# Mutating a nanobody against a Litoreibacter DUF995 protein

The target was a DUF995 domain-containing protein from Litoreibacter, possibly one domain of a longer chain.

Target sequence: MRVFVASLIAMSVLATGASADGFKRIMTEAEYLSIVAGKNYCNETGCWKARKNGRMTGKFGKAKFKAKWKWHKGFGCRSGTLGGKKVPDDCQLFEVSGKKLRVTRNQGRGKQVVYSHN

Starting nanobody: QVQLVESGGGLVQAGGSLRLSCAASGFTRPIDAMGWYRQAPGKEREFVAAIIWSGGDTYYADSVKGRFTISRDNAKNTVYLQMNSLKPEDTAVYYCAVGDPMGIFEGGAADYWGQGTQVTVSS

The predicted pose of the binder on its target:
Amino acid sequence: MRVFVASLIAMSVLATGASADGFKRIMTEAEYLSIVAGKNYCNETGCWKARKNGRMTGKFGKAKFKAKWKWHKGFGCRSGTLGGKKVPDDCQLFEVSGKKLRVTRNQGRGKQVVYSHN
Amino acid sequence: QVQLVESGGGLVQAGGSLRLSCAASGFTRPIDAMGWYRQAPGKEREFVAAIIWSGGDTYYADSVKGRFTISRDNAKNTVYLQMNSLKPEDTAVYYCAVGDPMGIFEGGAADYWGQGTQVTVSS
């Protein structure tokens, strides 16, 4: 009979994605679909929507945004066009706070923008 | 290195005009888009205008449509902002930005920013 040294199994529920400003990281495709898909996210120049089928559409100024998204290892990756011109492919870190969505380019290492839906 | 040099700011009476310039240098590949942003004291930086370098398509914030005109000189890698019918609410530091079109429209995702030029509109 082996004696188990009972390490205190603290429930590791403390590894949260929540930041001090109330944003919580979207970690999975299921979360992204539930929180983000179907909603029209806007900033001061335009709006975009991601659909469950992996398509994205939107408009910034007069320029049509058309893209595809794919979830990969905790990032939302997109490829597409704006006004018919290719935009850089990018895998982005997504965070949510109520109606706000914070998007950080380059797998969380790049520039950050905030959108709101309603 | 990459440099953006704004000029043309200053003090002007309400109803007056100013023309801002932003000369870009030090780029190793063609410019994709340029834009203007502004920041008033105590406010967040906000979009003013953008131009897509190839084709010359222009975009404006609602607050400046019909009063401001963005234009470019391809040979000089220079963007201009003609500001007419200026209002006290247009008082701000104006920043030139360069990036891909998506980065310009997303605001915080522009690749390079100038140091800014002050525009002050007195009533």

The site spanned several strands and their connecting loops. There the target offered hydrophobic side chains (F60, F65, L82, V87), basic ones (K62, R78, K85, R105, K111) and a polar stretch from N43 through the acidic E44 to T45.

Nothing was measured in the lab: every structure and outcome here was computed. Each trial compared one nanobody mutation with the template, meaning the best design up to that point. Numbering runs sequentially along each chain and follows no antibody scheme.

## Trial 1: A109→F

The nanobody's A109, in CDR3, rested against target R105. Replacing it with phenylalanine gave a predicted loss. The variant had no reliable pose to inspect, but a ring may have been too bulky for a space that suited a methyl group.

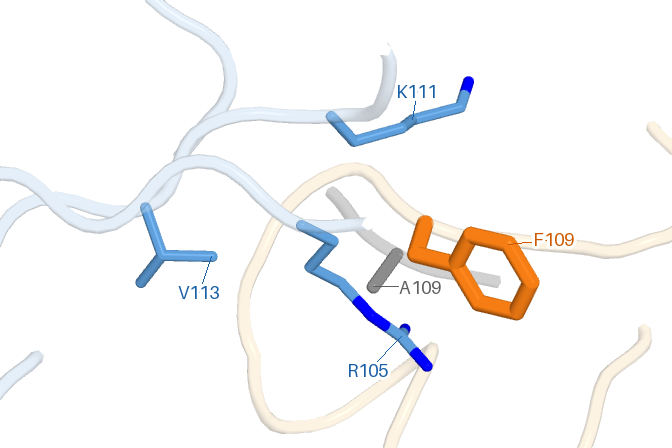
A109→F, with the old side chain in gray, the new one in orange and target R105, K111 and V113 in blue. Each close-up shows one of several predicted models, with close polar atoms joined by dashes; the description keeps to bonds found in a majority of the models.

## Trial 2: M102→D

M102 in CDR3 nestled among target F60, F65, L82 and V87. Aspartate brought a predicted loss and left the binding mode uncertain. Burying a charge strips it of water, so a short acid was probably a poor match for this oily patch.

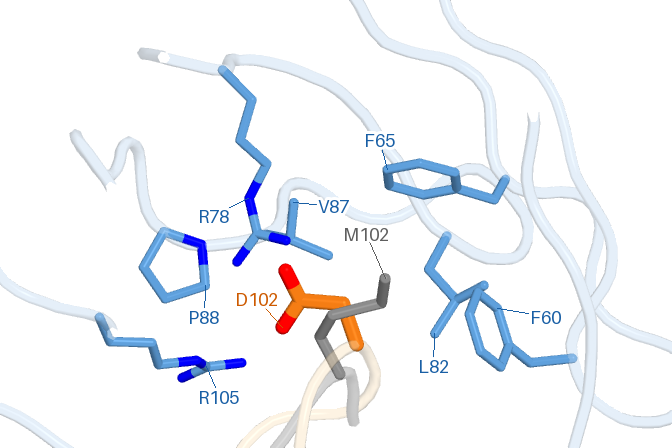
M102→D laid onto the template's pose, among target F60, F65, L82 and V87.

## Trial 3: F105→I

The ring of CDR3 residue F105 lay against target T45, F60 and L82, while backbone hydrogen bonds linked the residue to N43 and T45. A predicted loss followed the change to isoleucine. No dependable complex emerged, though the shorter, branched side chain plausibly could not cover the same surface.

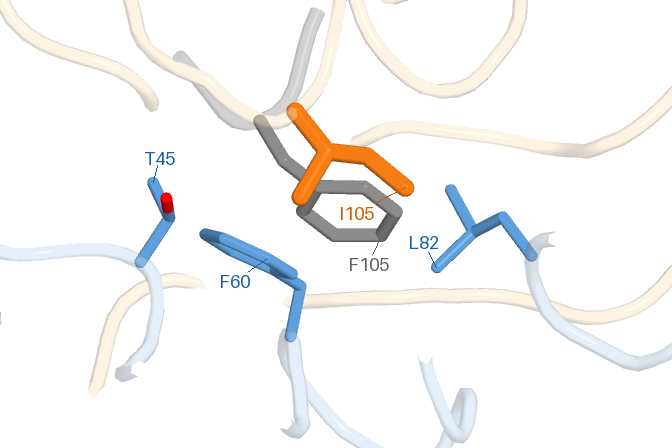
F105→I beside target T45, F60 and L82.

## Trial 4: D100→T

D100, also in CDR3, touched target P88 and formed a salt bridge with R105. Threonine produced a predicted loss, and the nanobody could not be placed with confidence. A neutral side chain cannot form a salt bridge, which was the likely cost.

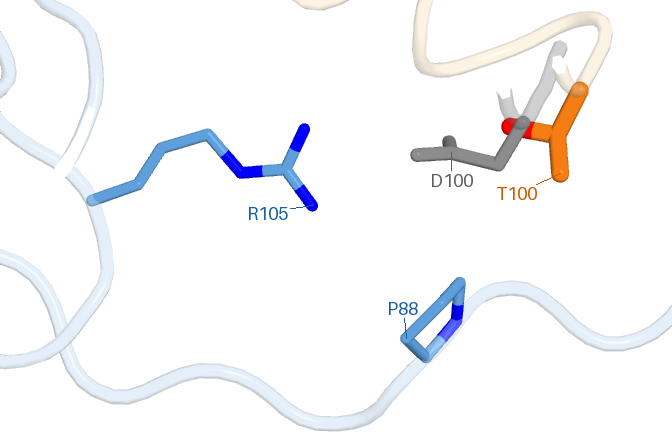
D100→T with target P88 and R105.

## Trial 5: E106→P

E106 in CDR3 paired with target R78 and R105, leaned on V113 and Y115, and hydrogen-bonded to Y115. With proline the result was a predicted loss, without a trustworthy pose. Proline both removes the carboxylate and restricts the backbone, and either could have been responsible.

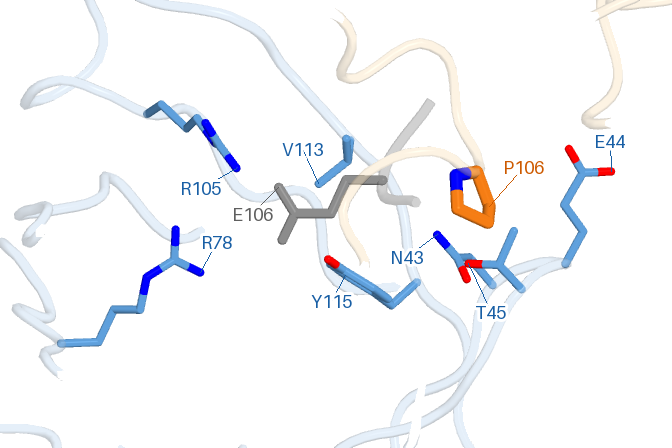
E106→P laid onto the template's pose, near target R78, R105, V113 and Y115.

## Trial 6: I52→V

I52 in CDR2 had no consistent contact with the target. Shortening it to valine led to a predicted loss and an uncertain pose. The contacts did not explain this, although the residue may have helped support the nanobody's own loops.

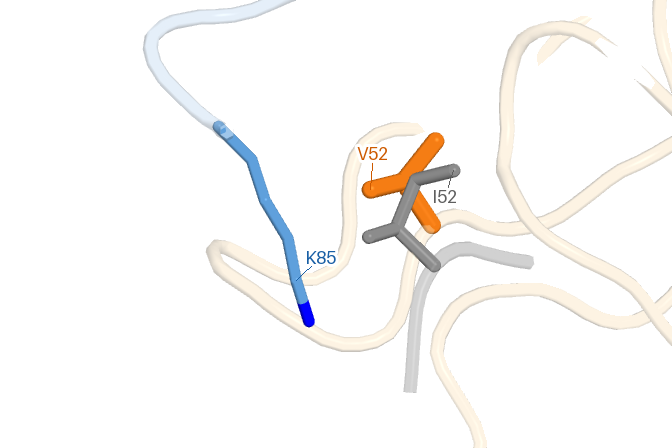
I52→V with target K85.

## Trial 7: Y59→Q

Y59 in CDR2 sat against target K62 and A63. Glutamine left the prediction essentially unchanged, so the starting design remained the template. Q59 instead touched target T45 and G61 and hydrogen-bonded to the T45 backbone, apparently trading one set of contacts for another of similar worth.

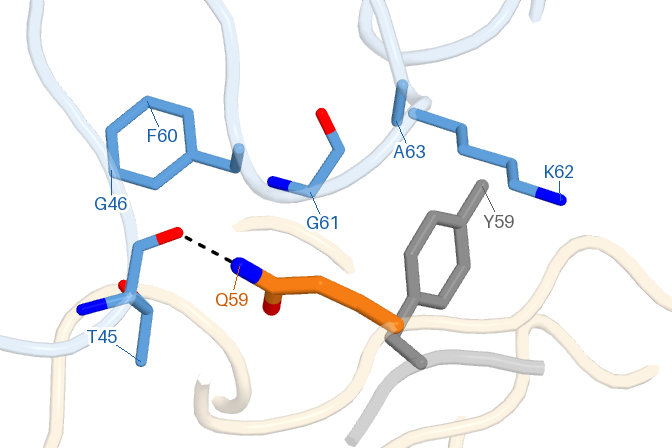
Y59→Q near target T45, G61, K62 and A63.

## Trial 8: G103→S

G103 in CDR3 only grazed target R105. Serine gave a predicted gain and entered the template. It made just as little contact with R105, but the nanobody's P101 now met target K85. Because serine is less flexible than glycine, it may have steadied the loop in a useful shape.

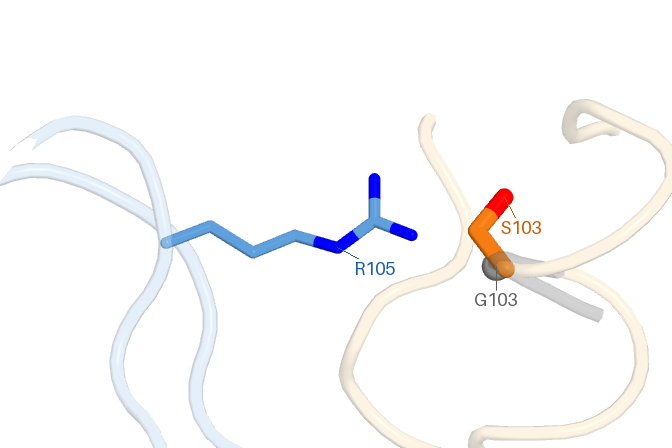
G103→S beside target R105.

## Trial 9: G107→K

G107, further along CDR3, had no regular partner on the target. Introducing lysine yielded a predicted gain, and the template now carried G103→S/G107→K. K107 formed a salt bridge with target E44, and the nanobody's framework residue E46 no longer sat close to that like charge. Both the added attraction and the reduced repulsion probably helped.

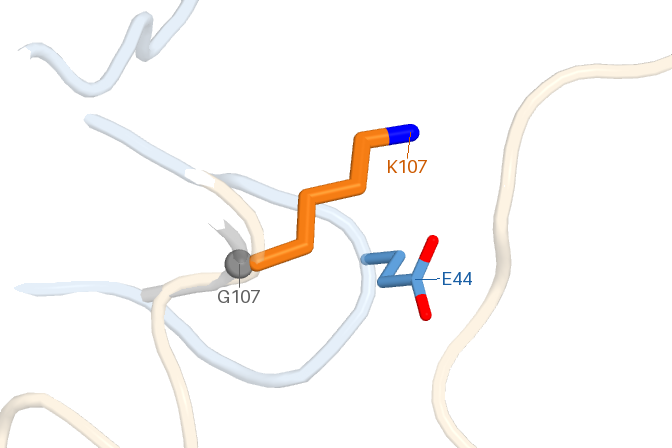
G107→K with target E44.

## Trial 10: F105→I

In the updated template, F105 still covered target T45, F60 and L82 and kept its backbone bonds to N43 and T45. Isoleucine here caused a large predicted loss, again with no reliable pose. The two nearby mutations evidently had not made the ring dispensable.

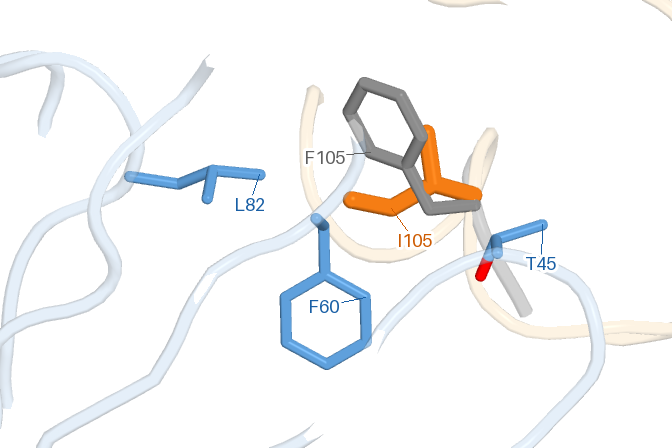
F105→I among target T45, F60 and L82.

## Trial 11: A109→Y

In this template, A109 lightly brushed target R105, K111, Q112 and V113. The predicted loss with tyrosine was large. Y109 made a backbone hydrogen bond to K111, but the nanobody shifted on the target. Its I52 reached target T45, and its D57 touched G61 and bonded to the K62 backbone. Meanwhile, framework F47 lost its backbone bond to target E44 and its packing against E44 and T45. The bulky ring seemed to force a poorer arrangement, which the new contacts did not repay.

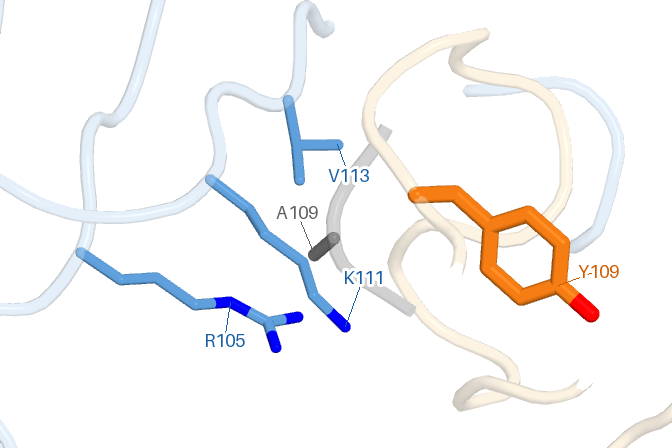
A109→Y near target R105, K111 and V113.

## Trial 12: F105→L

Leucine was next tried in place of the F105 ring that spanned target T45, F60 and L82. This was a predicted loss, though milder than with isoleucine on the same template. L105 retained the backbone bonds and the contacts with T45 and F60, but fell short of L82.

CDR2 also adjusted. I52 left target K85, S54 exchanged a hydrogen bond to K85 for simple contact, and Y59 moved from target K62 to F60 and G61. Taken with isoleucine, this suggested that the position needed the ring's reach and shape as well as its hydrophobicity.

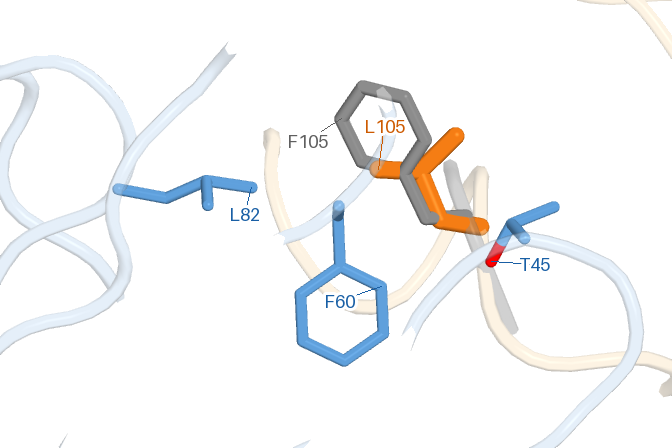
F105→L with target T45, F60 and L82.

## Trial 13: Y59→H

Y59 lay against target K62 and A63 in the template. Histidine delivered a large predicted gain and was carried forward. H59 kept both contacts, added G61 and hydrogen-bonded to the K62 backbone. Elsewhere, the nanobody's A109 settled against target R105, and its S54 lost a backbone bond to K85. Glutamine had given up the original contacts while making its hydrogen bond, so histidine's advantage probably lay in providing both at once.

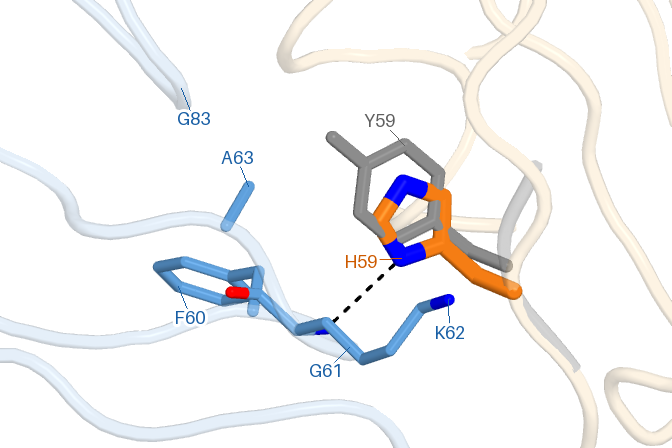
Y59→H beside target G61, K62 and A63.

## Trial 14: D100→G

D100 still touched target P88 and paired with R105. Removing its side chain resulted in a predicted loss. G100 made no lasting contact with the target. As with threonine, the missing negative charge was the simplest explanation, though glycine may also have loosened the loop.

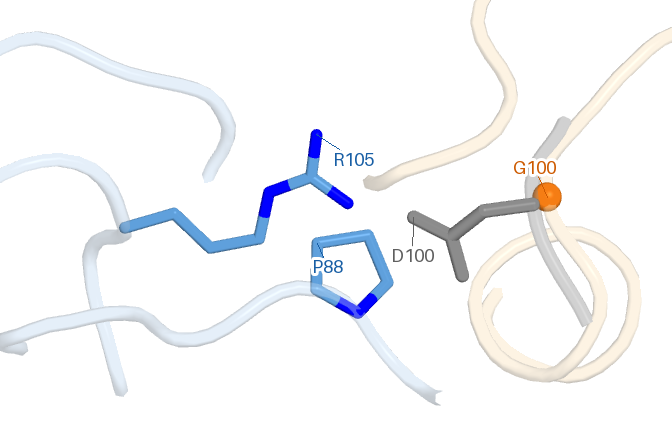
D100→G near target P88 and R105.

## Trial 15: A109→F

With H59 in the template, A109 again lay against target R105. Phenylalanine brought a large predicted loss, and no convincing pose was found. Aromatic residues had now fared badly here on three templates, consistent with too little room.

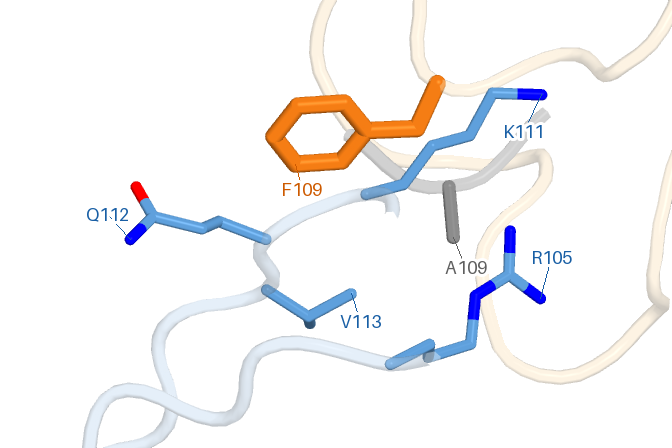
A109→F with target R105, K111, Q112 and V113.

## The resulting design: Y59→H/G103→S/G107→K

The best design was the template from trial 13. It showed a large predicted gain over the start and a confidently modelled interface.

Final sequence: QVQLVESGGGLVQAGGSLRLSCAASGFTRPIDAMGWYRQAPGKEREFVAAIIWSGGDTHYADSVKGRFTISRDNAKNTVYLQMNSLKPEDTAVYYCAVGDPMSIFEKGAADYWGQGTQVTVSS

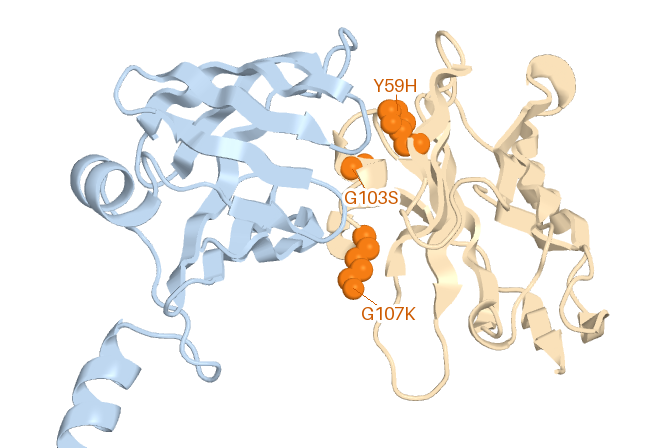
The whole final complex, with the target pale blue, the nanobody pale orange and the mutated side chains as orange spheres.

## What this target wanted from a binder

The predictions favored an interface carried mainly by CDR3. It called for hydrophobic M102 against target F60, F65, L82 and V87, aromatic F105 across T45, F60 and L82, and acidic D100 opposite R105. Glutamate was preferred to proline at 106, although in the final model it held target V113 and Y115 without its original salt bridges.

Around that core, they favored lysine at 107 facing target E44, serine over glycine at 103, and histidine at 59, a compact polar ring able to bond to the target's K62 backbone. Framework F47 supported the interface at target E44 and T45, while I52 and S54 in CDR2 met target K85.

The predictions argued against placing aromatic bulk at 109, putting an acid at 102, removing the charge at 100, swapping the ring at 105 for an aliphatic chain, introducing proline at 106 and shortening I52.